# A nanobody against the helical face of a MerR family regulator

A protein surface that mixes charged and oily side chains poses a double problem: a binder must cover the nonpolar atoms without stranding a charge away from water. The site considered here, on a MerR family transcriptional regulator from Chloroflexota, is such a surface. The binder is a 126-residue nanobody, numbered sequentially along its chain and not by an antibody scheme.

Target sequence, possibly a single domain of the protein: MYLTMQEVAELTGISAYTIRFYEKSGILPRIERSESGIRRFSEADVACLRYIADFKKTGMALEDIAPLIAEISRYGCILNKYEQGEATEQSVIKRYQLLREQQQRLLEQRENLDRMLAEVGRKLERYERHFAAQSALAASGASAKESIER

Starting nanobody: QVQLVESGGGLVQPGGSLRLSCAASGSNFRFSDMGWYRQAPGKQRELVAHITDQGGAIYADSVKGRFTISRDNAKNTVYLQMNSLKPEDTAVYYCNESSWGGGYLFGGLGGAGGSWGQGTQVTVSS

Co-folded model of the target and the binder:
């Protein structure tokens, strides 16, 4: 199944301008075109766009995202290129190191988020104790007032 | 393991409306794509509507403007509001869930690891 630029923009929330920029910059593989020249986006093209958006949410710069998209899409997988004689062992080692660095960055972000969640959880528990105390106080006040009037 | 339960199908007159629901259990629904497909007798299953984990949606041309897909992440439920129903909408409607939000659009046609419900019959007839 193929999608138009409009459908991809609606599906992903990425503007047509930005999608064209990603294609021009080489982050996306070249998008197929119909005989009339209209872009035909595949499911794989949409997946790349969704991965770019997800990696950007981590604060990662586009130059760091591009090699990840290449590996994930398999379009620029360096091991495939090496097996085809199109890449050197040195380029394989460099790509591996880049991927290890990105993995470590993501693991550190996960650890930081876990610490933040624990802190927010402790704060919420304190507020919940406060609200419980206020409800109990209101109930006691209502009960005491009722007893006095009787 | 993901389980999907469709409901809301039935018999309706042309021009009528139905609302299909699909409740998901055992899934990471918040991060899943959801879809509705349909299969009429003697025909291949076709996409009706697809909604991403972020709420982006696309529709088959035959239903644009008449059907609306939506999701409620708090209830782990996806909906299909079907308005202005026509006899050609008669089919078994299937809910689809992709366990991974990217790369597995259109579950039953190109996605690996997608999950399907049992289907609900929609019949549009006088």
């Amino acid at each position: 199944m193929y999608l138009t630029m409009q459908e991809v923009a609606e599906l992903t929330g990425i503007s047509a301008y930005t999608i064209r920029f990603y294609e021009k910059s080489g982050i996306l593989p070249r998008i197929e075109r119909s005989e009339s020249g209209i872009r035909r986006f595949s499911e794989a093209d949409v997946a790349c766009l969704r991965y770019i958006a997800d990696f950007k949410k981590t604060g990662m710069a586009l130059e760091d995202i591009a090699p990840l998209i290449a590996e994930i899409s398999r379009y620029g997988c360096i091991l495939n290129k090496y097996e085809q004689g199109e890449a050197t062992e040195q380029s394989v080692i460099k790509r591996y190191q880049l991927l290890r660095e990105q993995q470590q960055r993501l693991l550190e972000q996960r650890e930081n988020l876990d610490r933040m969640l624990a802190e927010v959880g402790r704060k919420l528990e304190r507020y919940e104790r406060h609200f419980a105390a206020q409800s109990a106080l209101a109930a006691s006040g209502a009960s005491a007032k009722e007893s006095i009037e009787r | 393991q993901v389980q999907l339960v469709e409901s809301g199908g039935g018999l309706v007159q042309p021009g009528g409306s139905l609302r299909l629901s699909c409740a998901a259990s055992g899934s990471n629904f918040r991060f899943s794509d959801m879809g509705w497909y349909r299969q009429a007798p003697g025909k291949q299953r076709e996409l009706v509507a697809h909604i991403t984990d972020q709420g982006g949606a696309i529709y088959a041309d035959s239903v644009k403007g008449r059907f609306t897909i939506s999701r409620d992440n708090a209830k782990n439920t996806v909906y299909l509001q079907m308005n202005s129903l026509k006899p050609e909408d008669t089919a078994v409607y299937y809910c689809n869930e992709s366990s991974w939000g990217g790369g597995y659009l259109f579950g039953g046609l190109g996605g690996a690891g997608g999950s399907w419900g049992q289907g609900t019959q929609v019949t549009v007839s006088s």

However plausible they seem, all structures and binding effects described here are computed, not measured.

The site is mostly helical. The target presents Glu7, Glu10 and Leu11 on one stretch and Glu43, Val46, Ala47, Arg50, Tyr51, Asp54 and Lys57 on another, with Met1 and Leu3 in a loop. Each variant carries one mutation and is compared with the current lead, initially the starting design.

## Around the target's Tyr51, Leu11 and Arg50

Consider G101M, in CDR3, where the glycine makes no steady contact with the target. Relative to the starting design, predicted affinity is raised. Met101 packs against the target's Tyr51, while the binder's Leu105 loses touch with Leu11. A flexible thioether side chain suits an aromatic ring, and the added burial probably outweighs the loss. This variant becomes the current lead.

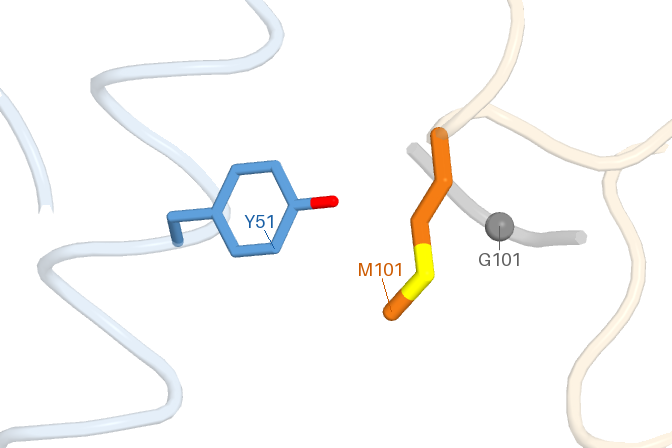
G101M beside the target's Tyr51, with the old binder laid onto the new pose; in the close-ups, the old side chain is gray, the new one orange and target residues blue. Throughout, dashed lines are the polar contacts of just the one model drawn; the text counts only contacts that most of the models share.

T52W replaces a CDR2 threonine that rests against the target's Leu11 and Arg50. In this binder, the mutation sharply reduces predicted binding. No reliable pose emerges, so new contacts cannot be assigned, but an indole is plausibly too large for the space that threonine fills.

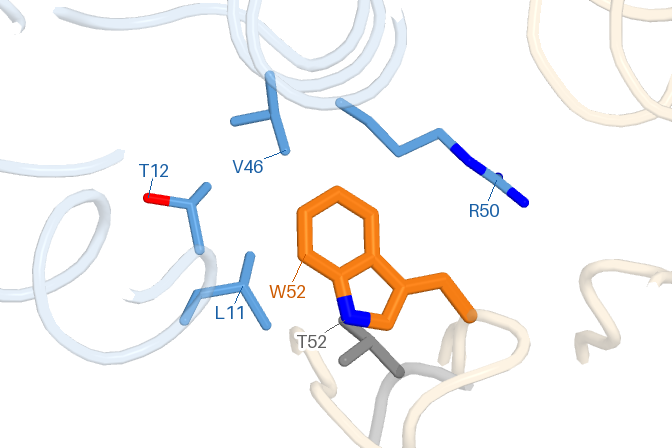
T52W with the target's Leu11, Thr12, Val46 and Arg50.

G56R alters a CDR2 glycine that only grazes the target's Glu10 and Leu11. The prediction is that binding is far down. The variant cannot be placed with confidence. Although a nearby glutamate might seem to invite arginine, the loop may need glycine's backbone freedom or lack room for a side chain.

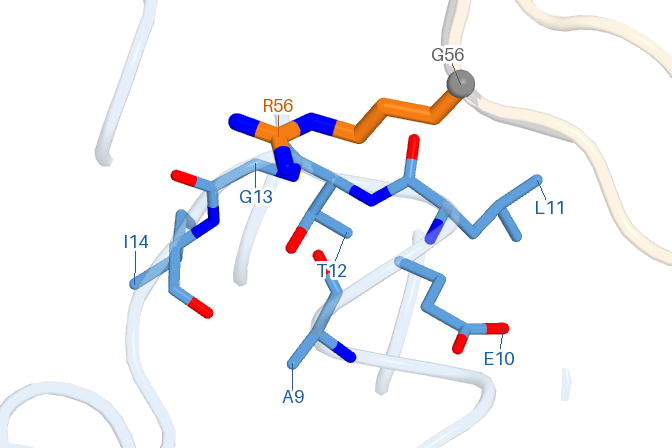
G56R laid onto the earlier design's pose, with target residues Ala9 through Ile14.

Consider D33K, in CDR1, where the aspartate forms a salt bridge with the target's Arg50. Modelled affinity is greatly lowered, and the binding geometry becomes uncertain. The likely cause is that charge reversal both removes the ion pair and sets one cation against another.

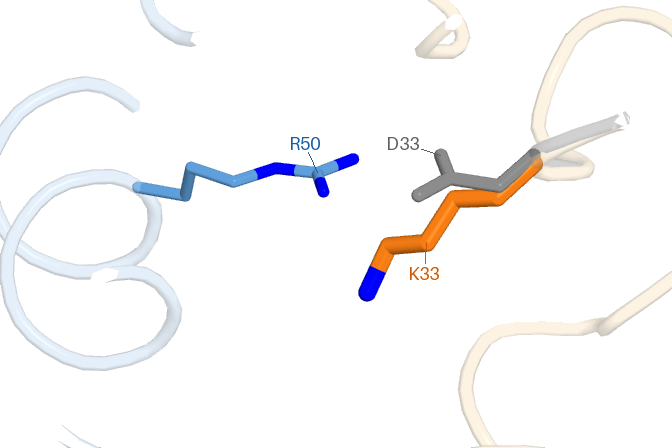
D33K laid onto the earlier design's pose, with the target's Arg50.

T52D puts an acid in place of the threonine lying on the target's Leu11 and Arg50. This mutation severely weakens computed binding, again leaving no dependable pose. Aspartate is close to threonine in size, but burying a carboxylate against leucine probably costs more than the neighboring arginine can repay.

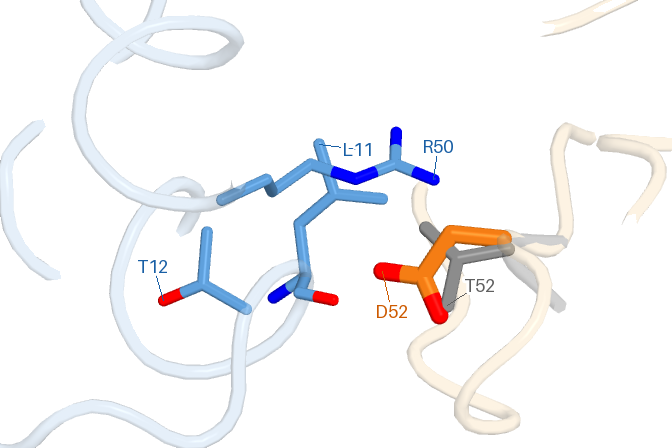
T52D laid onto the earlier design's pose, with the target's Leu11, Thr12 and Arg50.

## The CDR3 loop

Y104T changes a tyrosine that has no lasting contact with the target. Here the call is that predicted binding is up. Thr104 makes no steady contact either, so the interface does not explain the gain; an effect on loop shape is one possibility. The mutation joins G101M in the current lead.

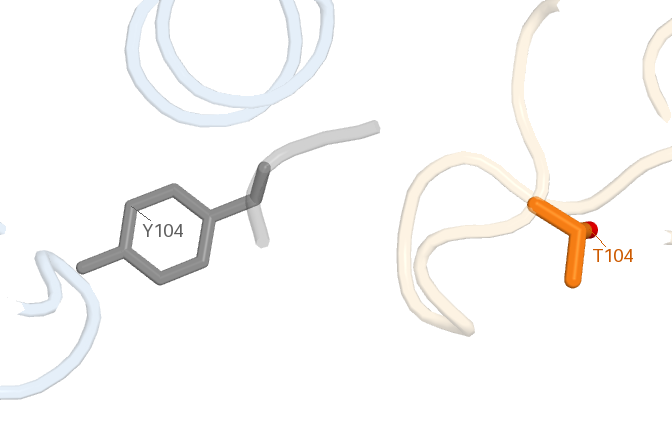
Y104T, with the old binder laid onto the new pose and no target residue close enough to draw.

Consider L105K, where the leucine leans on the target's Val46. Expected affinity is neither appreciably raised nor lowered, and the current lead stands. Lys105 finds no stable partner. The binder's Phe106 gains Glu43 and Val46 but leaves Met1, while its Leu47 also leaves Met1 and its Trp100 leaves Ala47. These shifts may roughly cancel, which suggests that the leucine's own packing is dispensable.

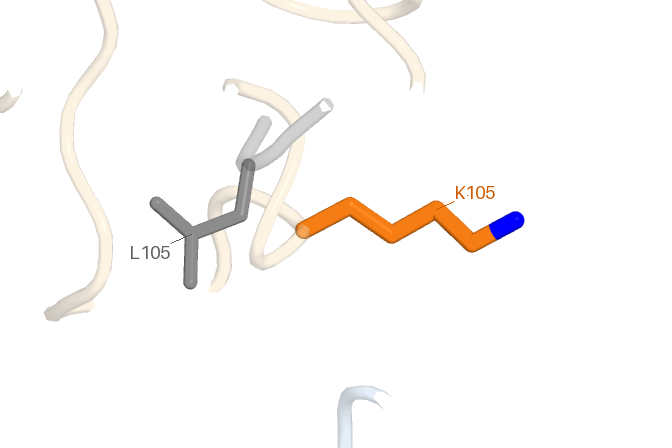
L105K, with the old binder laid onto the new pose and no target residue near enough to show.

W100Y exchanges a tryptophan that lies across the target's Ala47, Arg50, Tyr51 and Asp54. The mutation boosts predicted binding. Tyr100 keeps the packing on Ala47, Arg50 and Tyr51 and forms a hydrogen bond to Asp54, while the binder's Phe106 picks up Glu43. A phenol appears well matched to this patch, offering a ring to the nonpolar atoms and a hydroxyl to the acid. The mutation is carried forward.

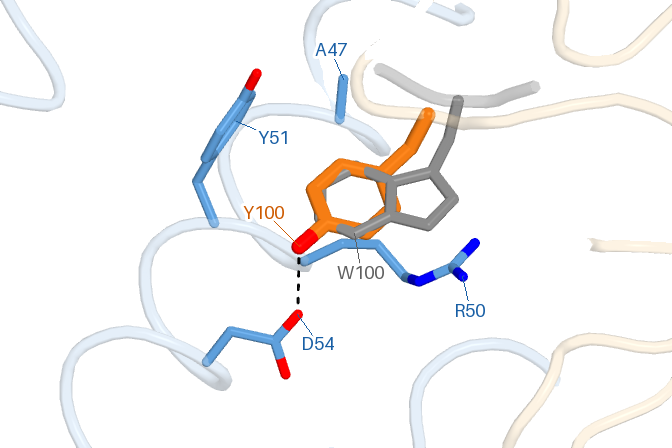
W100Y with the target's Ala47, Arg50, Tyr51 and Asp54.

Y100Q replaces that tyrosine, with its ring contacts and its bond to the target's Asp54. By the calculation, binding is far down. Gln100 hydrogen-bonds to Arg50 and Asp54 and still lies against Arg50, but no longer covers Ala47 or Tyr51. Since both tryptophan and tyrosine fare better, aromatic packing seems to be the foundation here, with the hydrogen bond a refinement.

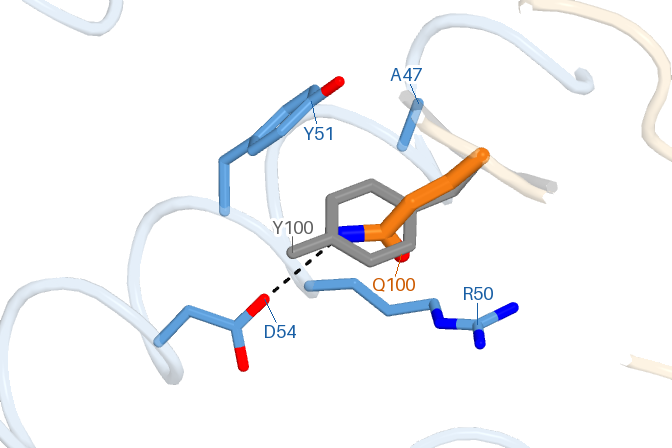
Y100Q with the target's Ala47, Arg50, Tyr51 and Asp54.

## CDR2 and the Tyr51 edge

Consider T52I, at the threonine that touches the target's Leu11 and Arg50. Relative to the current lead, predicted affinity is lowered. Ile52 touches the same residues, and the binder's Leu105 gains contact with Val46, so the contacts alone do not account for the decline. The extra bulk or the missing hydroxyl may be responsible; together with tryptophan and aspartate, the result points to a small, uncharged residue.

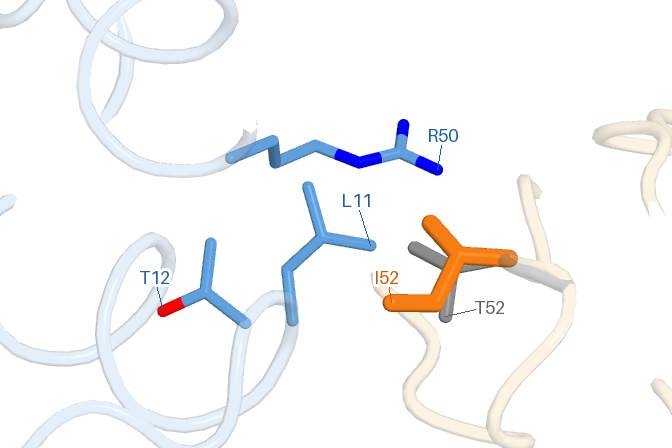
T52I with the target's Leu11, Thr12 and Arg50.

H50F changes a CDR2 histidine that just brushes the target's Leu11. In this binder, the mutation leaves modelled binding essentially unaltered, and it is not kept. Phe50 does pack on Leu11, a reasonable hydrophobic pairing, but the added contact evidently brings little net benefit.

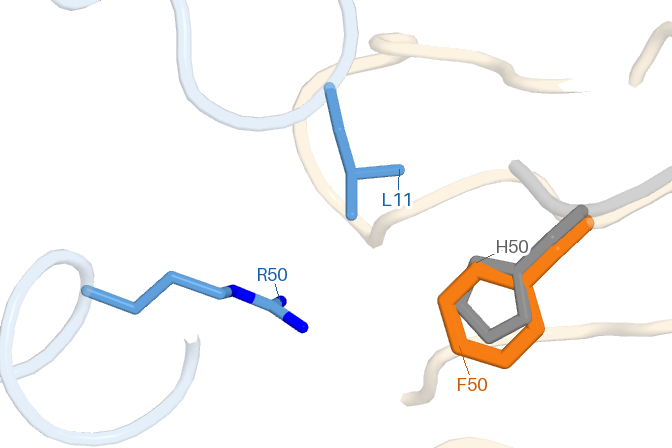
H50F with the target's Leu11 and Arg50.

M101Y replaces the CDR3 methionine resting on the target's Tyr51. The forecast is that binding is far down. Tyr101 packs on Arg50, Tyr51 and Asp54 and hydrogen-bonds to Asp54; the binder's Tyr100 backbone also bonds to Arg50, and its Leu105 meets Val46. However, the binder's Asp53 loses its salt bridge with Arg50, and its Ile58 leaves Leu3. The rigid ring may win local contacts by disturbing more valuable ones, a cost not offset by the binder's Asp61 moving away from the like charge of Glu7.

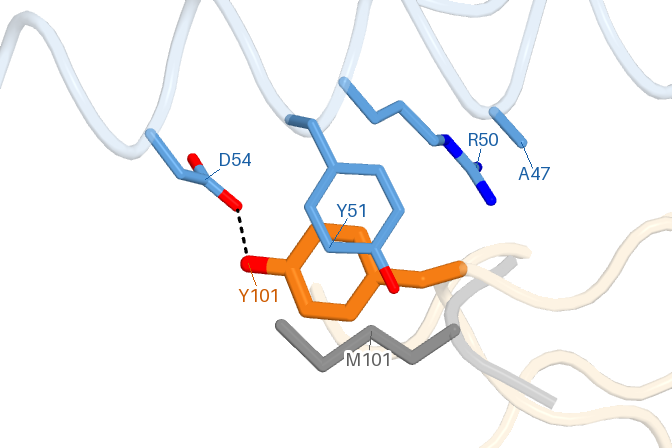
M101Y with the target's Ala47, Arg50, Tyr51 and Asp54.

Consider Y59L, in CDR2, where the tyrosine has only glancing contact with the target's Glu7. Computed affinity stays about level, and the current lead is unchanged. Leu59 is just as marginal to the interface, which probably explains the tolerance.

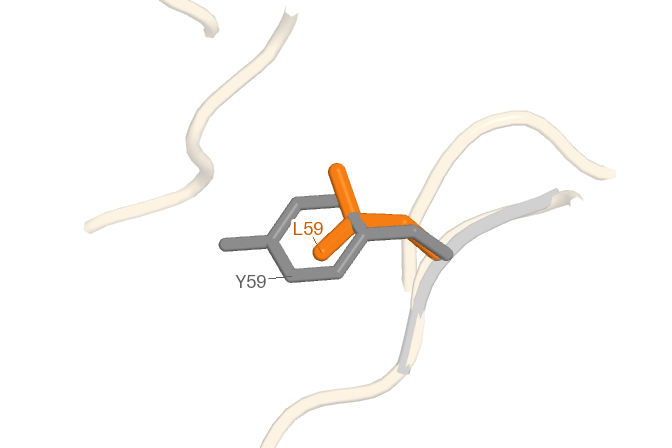
Y59L, with no target residue close enough to draw.

## The Glu43 flank and the Leu11 patch

L105E introduces an acid where, in the current lead, the CDR3 leucine only skims the target's Glu43, Val46 and Arg50. The mutation strongly reduces predicted binding. Glu105 holds no steady contact and the nanobody shifts: its Phe106 loses Met1, Leu3 and Glu43, while its Leu109 moves onto Glu43. Because lysine was tolerated here, repulsion from Glu43 is a likelier cause than the loss of leucine.

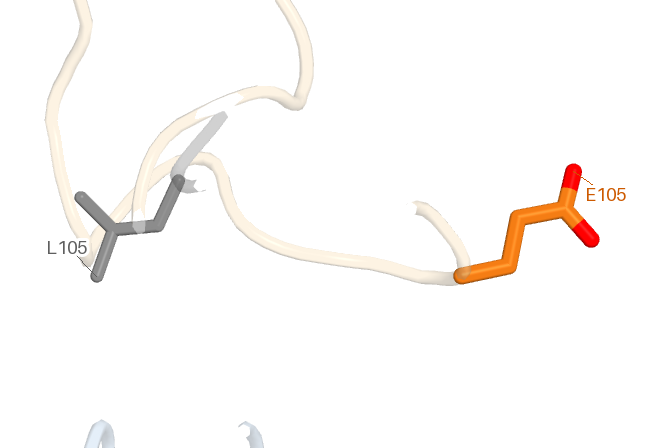
L105E, with the old binder laid onto the new pose and no target residue within drawing range.

T52W now recurs in a lead that also carries Y104T+W100Y, with the CDR2 threonine still on the target's Leu11 and Arg50. Predicted binding is far down. This time a pose is obtained, with Trp52 against Leu11, Thr12 and Arg50, but the nanobody is displaced. That movement supports the inference that the indole does not fit the original arrangement.

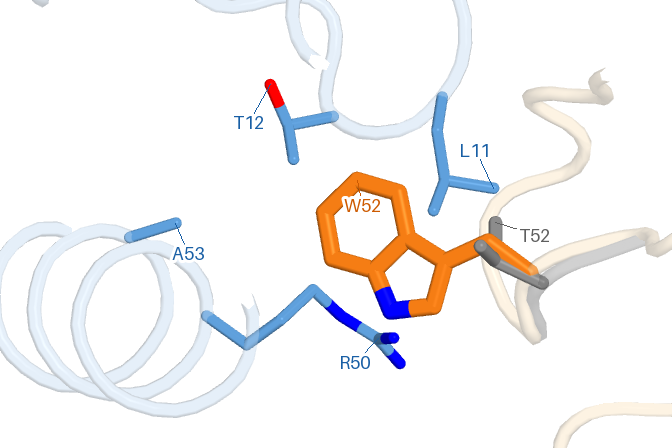
T52W with the target's Leu11, Thr12, Arg50 and Ala53.

Consider F106P, in CDR3, where the phenylalanine spans the target's Met1, Leu3 and Glu43. Expected affinity is lowered relative to the current lead. Pro106 packs on Ala44 instead, and the binder's Leu109 takes up Glu43. Proline probably lacks the reach to cover the nonpolar Met1 and Leu3, and it may also constrain the loop.

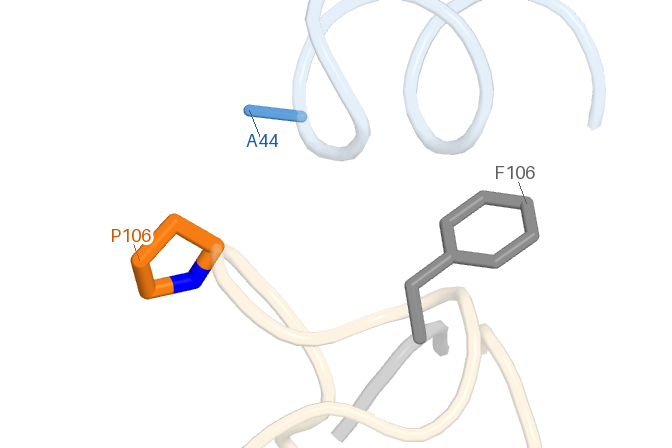
F106P with the target's Ala44, the old binder laid onto the new pose.

## The interface as a whole

The best design carries G101M+Y104T+W100Y, all in CDR3. It is predicted to bind far better than the starting nanobody, although its modelled interface is only moderately confident.

Final sequence: QVQLVESGGGLVQPGGSLRLSCAASGSNFRFSDMGWYRQAPGKQRELVAHITDQGGAIYADSVKGRFTISRDNAKNTVYLQMNSLKPEDTAVYYCNESSYMGGTLFGGLGGAGGSWGQGTQVTVSS

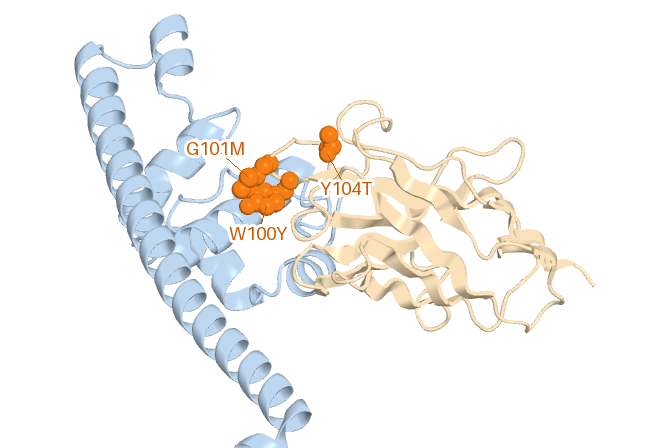
The whole final complex, with the target pale blue, the binder pale orange and the side chains that differ from the start as orange spheres.

The predictions favor a binder organized around the target's Arg50, with the acids Asp33 and Asp53 forming salt bridges to it and a small, neutral Thr52 fitting against both it and Leu11. Binder position 100 calls for an aromatic ring over Ala47, Arg50 and Tyr51, preferably tyrosine with its bond to Asp54. Position 101 suits a flexible nonpolar methionine on Tyr51, and position 106 a large hydrophobe such as phenylalanine across Met1, Leu3 and Glu43. Threonine is preferred to tyrosine at 104, for reasons the contacts leave open. The binder's Leu47 on Met1, Ile58 on Leu3, Glu7 and Leu11, and Lys64 paired with Glu7 complete the modelled interface, though none was varied.

Binder positions 50 and 59 tolerate the substitutions tried, and 105 accepts lysine. The predictions argue against a positive charge at 33, added bulk or an acid at 52, arginine in place of Gly56, loss of the ring at 100, tyrosine at 101, an acid at 105 and proline at 106.